Designing a nanobody against a DUF1844 domain protein

The surface covered by this nanobody lay across the helices of a DUF1844 domain-containing protein from a Planctomycetota bacterium, and on a neighboring loop. It combined a hydrophobic patch with exposed acidic and basic side chains. All structures and binding effects described here were computed, not observed in an experiment.

Target sequence: MAASDPGMPDPADAQPRTMTFLTFLRGLANEALIQFGSIPHPLTGERSVNLPYAAATVEILGILLDKSEGRRTPEEDEYLRTVVKSLGERLAKARAESAGTP

Starting nanobody: QVQLVESGGGSVQAGGSLRLSCAASGSISIIYQMAWFRQAPGKGREGVAVIGDETYYADAVKGRFTISQDNAKNTLYLQMNSLKPEDTAMYYCAATPFEFSRDSAFRPANYDYWGQGTQVTVSS

Structure prediction before any mutation:
């Protein structure tokens, strides 16, 4: 395979663009996971919880769910609905624990 | 919208083997990682094995347990060999739409979907 020919796209990378709606959504979900402390911060390696920022990121995902209605592929639709639900539930649980809910 | 149902638990003598199964149904195309966790009486829930792009094992089960997956049937397996009394626990199947590295993949809080568990009892 002549994958490294500079004048031709690599067959494995036939599309010149690397950003899709799905990869963008995955990035936002990852940002929320950092803000929940689910994964370490990529620059510091530290886990911390920042619920106001996590809430903002979940809100952004919800806005995208609403504003992209009817324009999503089946894969995008399933992913976005799932992560909004999952991260929203994590936010609600985190808020309940922070408020001292038994 | 993901349901997980474990099966295959039971009682065996030490040194024996069991194979656990976990059937996943619903919106399973969104699942990125699956895992087995276990909980002994009076103890916290601990990670056993994780499968996704990478496979991870807890040190206590490495070399004795094998996690595998049949993507055609969306079934997760845990083959447990050389069982010890210390392996006695309720075993849970778990799934998440997110990808976690080894340090994060054994955290129960990182899993969104859980089965009801299947009991494994290993007698001496």

Residues are numbered sequentially along each chain, not by an antibody scheme. At the start, the binder's CDR1 lay against target E78 and T82. Its CDR3 covered the hydrophobic patch around target L33 and V83 and reached target R47 and R90. Every change was made in the binder, on the current lead, meaning the best design up to that point.

The first design made the change S104K in CDR3, where serine had hydrogen-bonded to target R47. Predicted binding was weaker, and the starting design stayed. No reliable pose emerged, plausibly because lysine brought a positive charge up to the arginine.

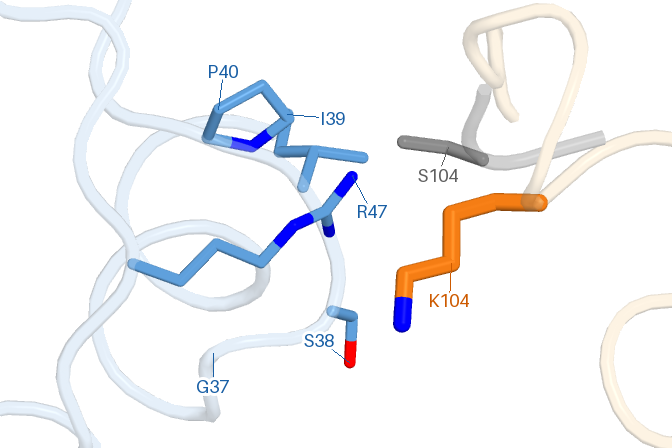
S104K near target I39, P40 and R47, with the old side chain gray, the new one orange and target residues blue. Dashes in these pictures mark polar contacts in a single prediction; the description keeps to bonds found in a majority of the models.

Next came A109E, at a CDR3 alanine that only grazed target R90. Predicted affinity rose, and this became the current lead. The glutamate also just brushed R90, so no new bond explained the gain, although a negative charge may suit this basic neighborhood.

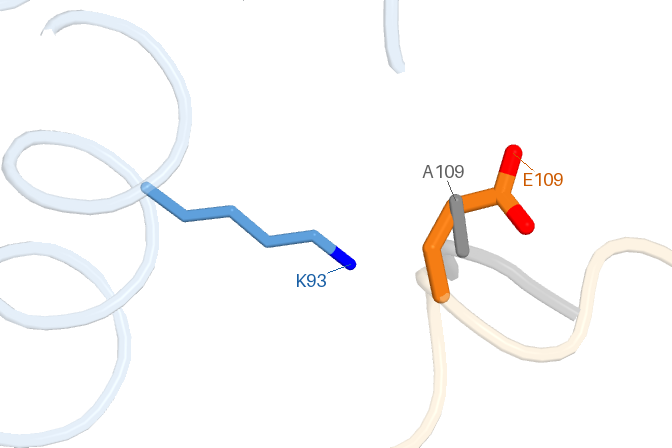
A109E with target K93.

E109A was then paired with Y111M in CDR3. The glutamate had been at the edge of target R90, and the tyrosine had no lasting contact. The calculation disfavored the pair, which was dropped. The complex could not be placed confidently. Undoing the previous gain probably contributed, and Y111 may also have supported the loop.

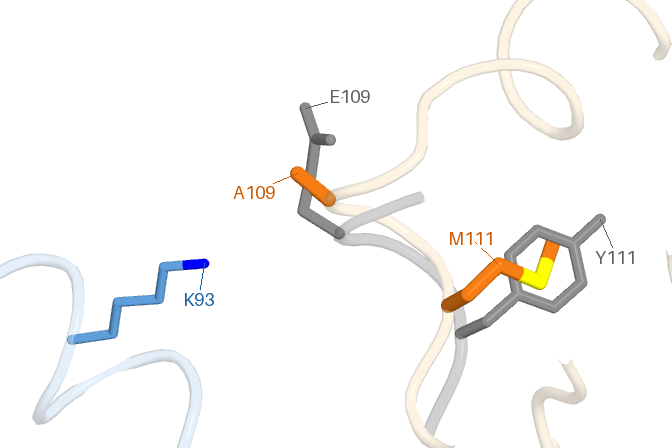
E109A and Y111M with target K93.

Another design combined Y32P in CDR1 with F98V in CDR3. Y32 had skimmed target R26, whereas F98 had packed against target A29, L33, V83, S86, L87 and R90. Predicted affinity fell sharply, and neither change was kept. There was no dependable pose. Valine may have left the hydrophobic patch underfilled, but the proline's share could not be separated.

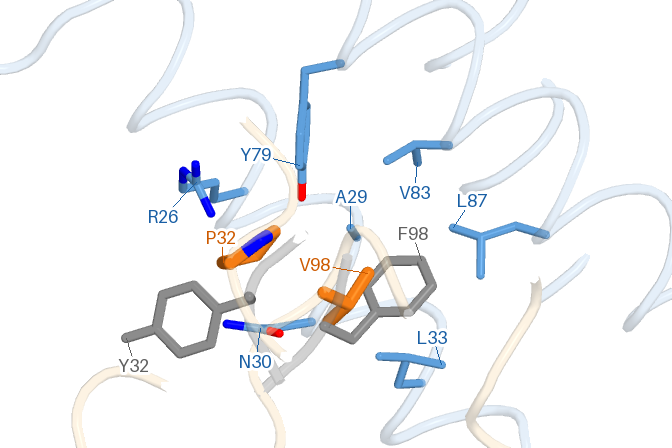
Y32P and F98V with target R26, A29, L33, V83 and L87.

S27T added a methyl group to a CDR1 serine that had lightly touched target E78. It was predicted to boost binding and joined the current lead. The pose shifted: T27 packed against target P74 and E75, binder I30 reached E75, and binder S101 replaced S104 as the partner of target R47. Binder S29 lost its hydrogen bond to E78, and F100 left target I39. The extra methyl may have helped CDR1 settle against the helix.

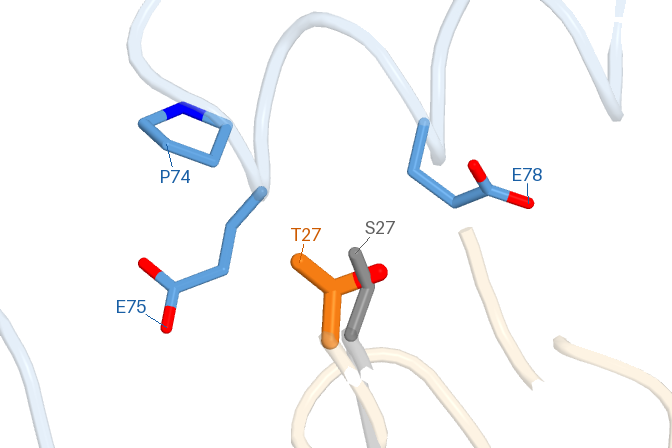
S27T with target P74, E75 and E78, the old binder overlaid on the new pose.

P97H replaced a CDR3 proline that rested on target Y79 and T82. Predicted binding was much weaker, so proline stayed. No trustworthy pose was found, and a bulky, polar ring may not have fitted this close against the helix.

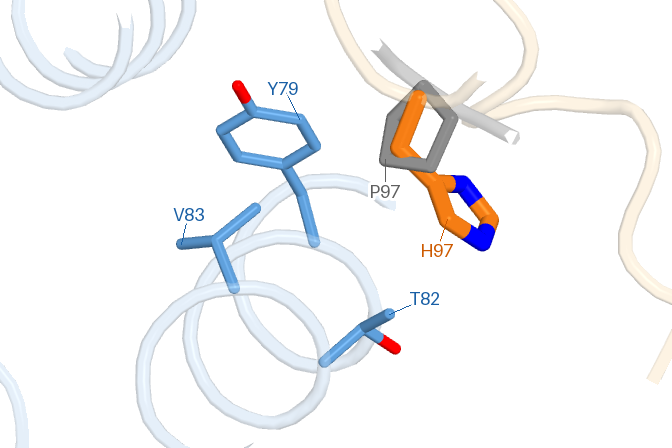
P97H with target Y79, T82 and V83.

F98Y and F100I were tested together in CDR3. F98 had been lying on target L33, V83, S86 and L87, and F100 on target R90. The pair was strongly disfavored by the calculation and set aside. Y98 kept the old contacts and added target A29, but I100 made only glancing ones, and binder T27 lost target P74. Either a hydroxyl in the hydrophobic patch or the missing ring at 100 could have been responsible.

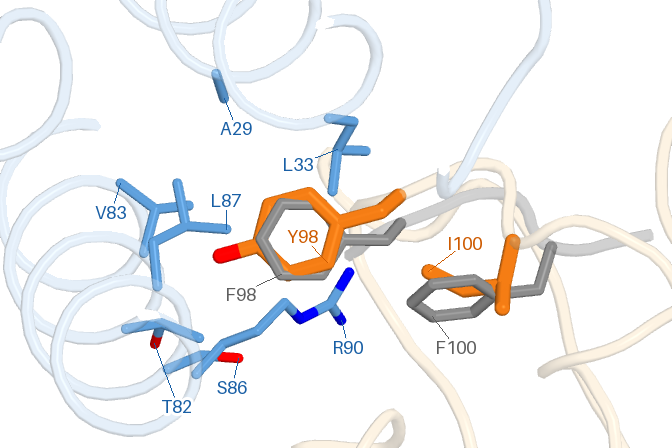
F98Y and F100I with target A29, L33, V83, L87 and R90.

The next design carried D103E and E109G, both in CDR3. D103 had no steady partner, and E109 now grazed target K93. Predicted affinity dropped steeply, leaving the lead unchanged. E103 did form a salt bridge with target R47, but the pose moved, and CDR1 traded contacts with target P74, E75 and Y79 for ones with E78 and T82. Glycine may have loosened the loop or removed a useful charge. A new salt bridge did not guarantee a better design.

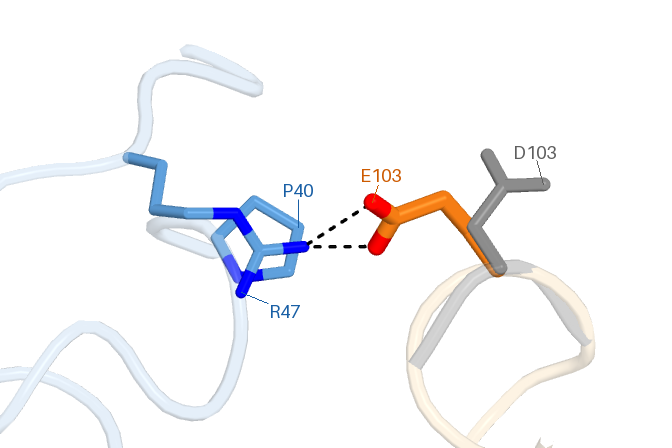
D103E with target P40 and R47, the old binder overlaid on the new pose.

D112G removed a CDR3 side chain that packed on target T82 and hydrogen-bonded to target S86. It was predicted to diminish binding greatly and was discarded. The pose became uncertain, probably because glycine offered neither contact and made the base of the loop more flexible.

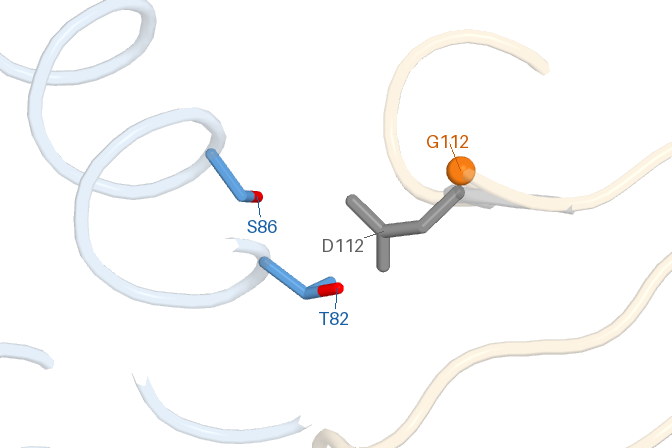
D112G with target T82 and S86, the variant overlaid on the earlier pose.

T27K altered the threonine lying against target P74 and E75. Predicted binding weakened, and threonine was retained. Despite the acidic residues nearby, lysine found no steady partner. The binder shifted, regaining some starting contacts while its I30 and P97 both left target Y79. Compact packing seemed to matter more here than complementary charge.

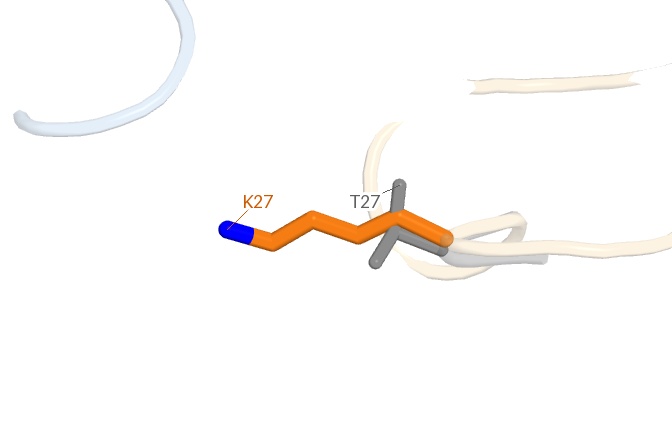
T27K, with the old binder overlaid on the new pose and no target residue close enough to draw.

P97V and F98H changed adjacent CDR3 residues. The proline had contacted target Y79 and T82, and the phenylalanine target L33, V83, S86 and L87. The calculation favored this design, and both changes entered the current lead. V97 packed on Y79 and made a backbone hydrogen bond to target R26, H98 kept only L33, and binder Y32 picked up target A3. Replacing proline may have freed the backbone to reach R26, but neither change was tested alone.

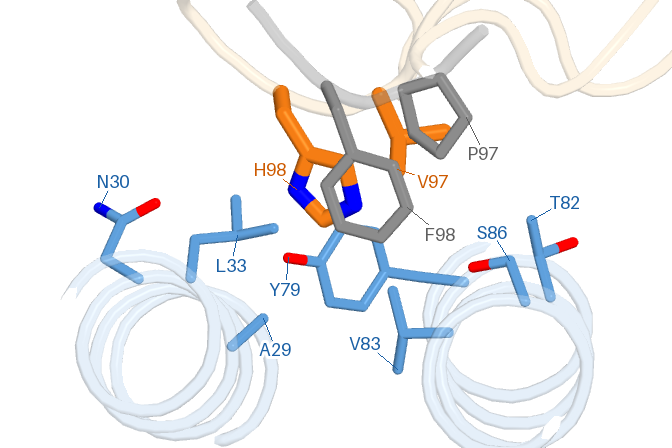
P97V and F98H with target L33, Y79, T82, V83 and S86.

I30Y followed in CDR1, where isoleucine packed against target E75, E78 and Y79 and its backbone hydrogen-bonded to target R26. Predicted affinity fell a long way, so I30 remained. In a shifted pose, tyrosine still touched the glutamates but lost Y79 and R26, and binder T27 left target P74. The ring was probably too large to sit where isoleucine had.

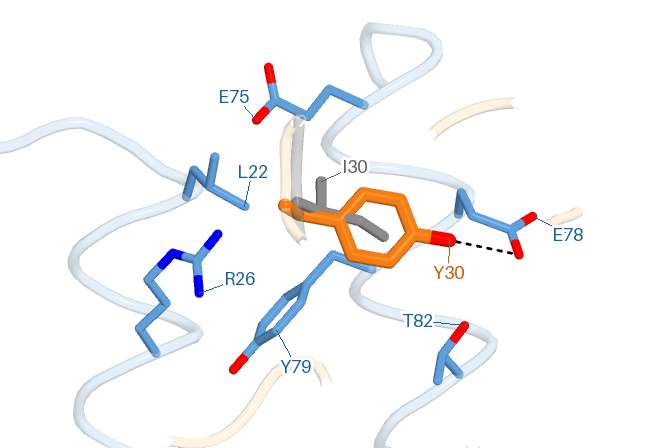
I30Y with target R26, E75, E78 and Y79.

I31P in CDR1 came with E109Y. I31 had brushed target M1, A2 and A3, and E109 had brushed target R90. Predicted binding was far weaker, and the pair was rejected. No convincing pose remained. Such light contacts explained little, though proline could have distorted CDR1 and tyrosine removed a negative charge.

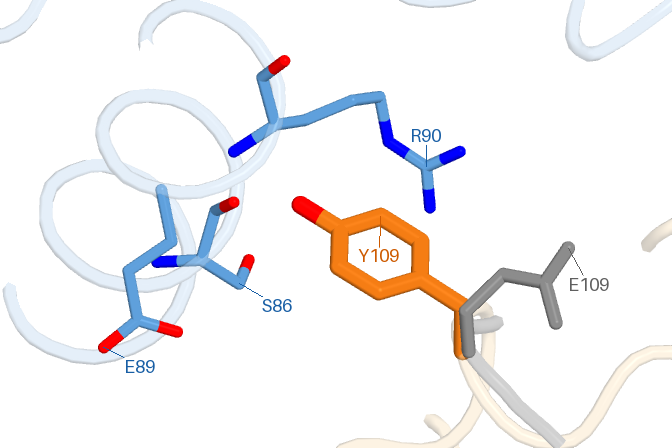
E109Y with target S86, E89 and R90, the variant overlaid on the earlier pose.

I31F was then combined with D112S, changing the same lightly engaged isoleucine and the aspartate resting on target T82. The calculation heavily disfavored this design, and the lead stood. Again the pose was unreliable. The result agreed with D112G in suggesting a need for the aspartate, although the phenylalanine could also have been at fault.

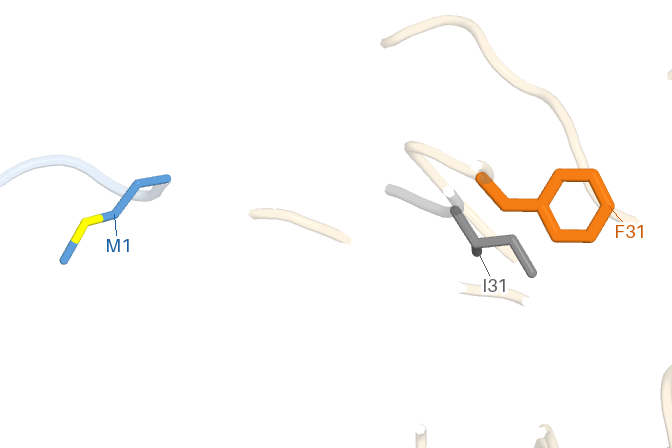
I31F with target M1.

S104D replaced a serine that, in this lead, hydrogen-bonded to target R47 and the backbone of target S38. Predicted binding was stronger, and the design became the current lead. Aspartate formed a salt bridge with R47, while binder Y32 lost target A3. Lysine, serine and aspartate together suggested that this position responded to charge, with negative preferred.

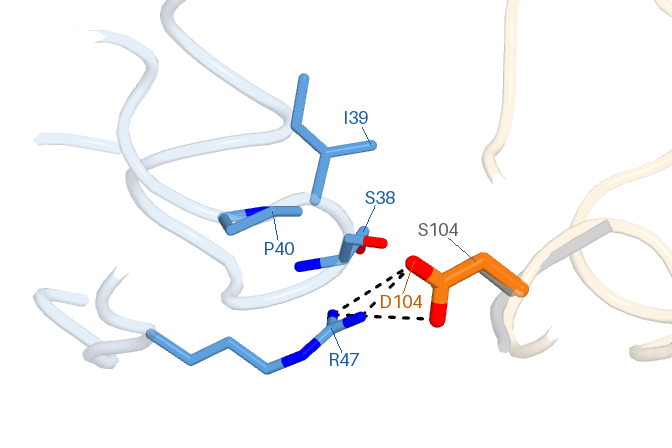
S104D with target S38, I39, P40 and R47.

Y32P was next paired with F106L in CDR3, and neither old residue had a steady target contact. Predicted affinity rose, and both were carried forward. P32 only skimmed target R26 and L106 had no regular partner, but binder V97 gained packing on target T82. The effect may have come indirectly through loop shape. Proline was evidently tolerated here, which cast more suspicion on F98V in the earlier pair, though the background had changed.

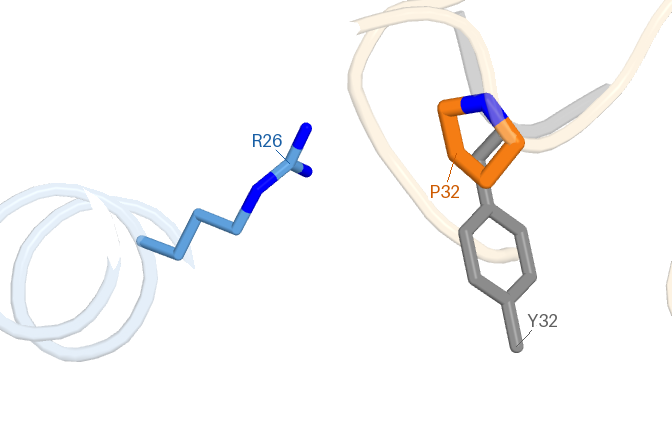
Y32P with target R26.

T27Y and E109T were tried together. T27 was now packing on target E78, and the backbone of E109 hydrogen-bonded to target R90. The pair was predicted to diminish binding and was not adopted. Y27 spread across target P74, E75 and E78, while T109 scarcely reached R90. The wider CDR1 contact may have failed to offset the loss at 109, but the two effects were not separated.

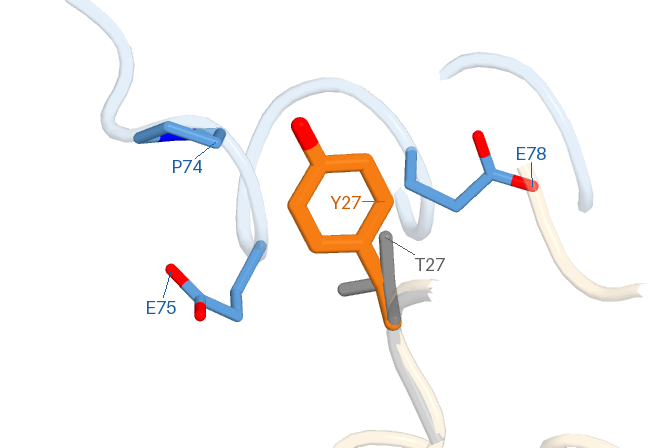
T27Y with target P74, E75 and E78.

V97Y was accompanied by Y113R in CDR3. V97 had packed on target Y79 and T82, with its backbone bonded to target R26. Y113 had hydrogen-bonded to target E78 and T82 and also packed on T82. Predicted affinity fell drastically, and both old residues stayed. No pose could be assigned with confidence. Tyrosine may have crowded position 97, as histidine seemed to, while arginine gave up the ring that lay on T82.

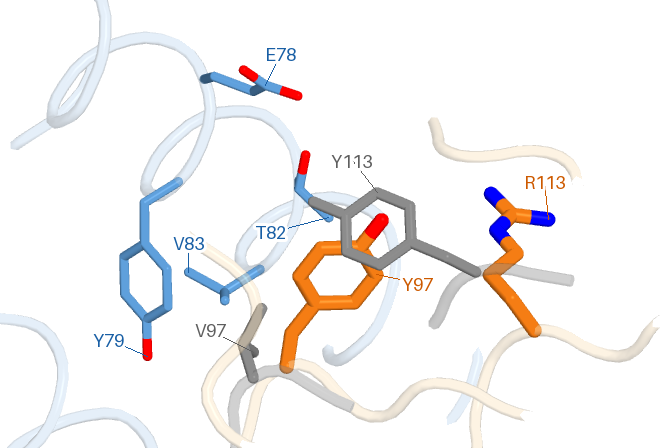
V97Y and Y113R with target E78, Y79, T82 and V83.

I30R changed the isoleucine seated among target E75, E78 and Y79, with its backbone bonded to target R26. It was strongly disfavored by the calculation and left out. Arginine hardly touched E78, and the pose shifted. Binder S29 bonded to E78, but Q1 and T27 lost it, and V97 lost R26. As with tyrosine, a larger side chain apparently could not reproduce isoleucine's fit.

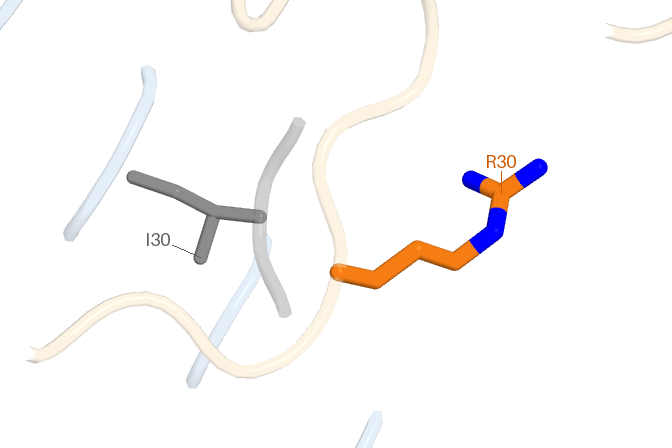
I30R, with the old binder overlaid on the new pose and no target residue close enough to draw.

The best design overall carried S27T, Y32P, P97V, F98H, S104D, F106L and A109E. Its predicted binding was far stronger than that of the start, and its interface was modelled with confidence.

Final nanobody: QVQLVESGGGSVQAGGSLRLSCAASGTISIIPQMAWFRQAPGKGREGVAVIGDETYYADAVKGRFTISQDNAKNTLYLQMNSLKPEDTAMYYCAATVHEFSRDDALRPENYDYWGQGTQVTVSS

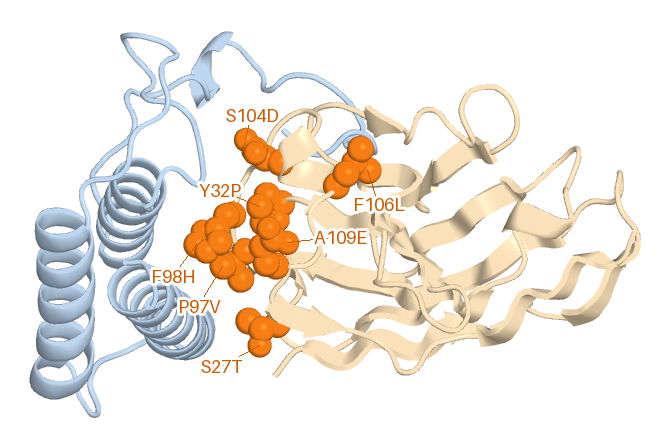
The final complex, with the target pale blue, the binder pale orange and the changed side chains as orange spheres.

For this target, the predictions favored compact side chains against the helix bearing E75, E78, Y79 and T82: threonine at binder position 27, isoleucine at 30 and valine at 97. The backbones at 30 and 97 also bonded to target R26, and binder D112 and Y113 completed the contact around T82. Over target L33, they favored rings at binder 98 and 100, finally histidine and phenylalanine. On the basic side, they favored aspartate at 104 for target R47 and glutamate at 109, beside binder N110, near target R90. They argued against a positive charge at 104, long or bulky residues at 27, 30 and 97, and shortening D112. Even beside the target's glutamates, fit appeared to count for more than an added positive charge.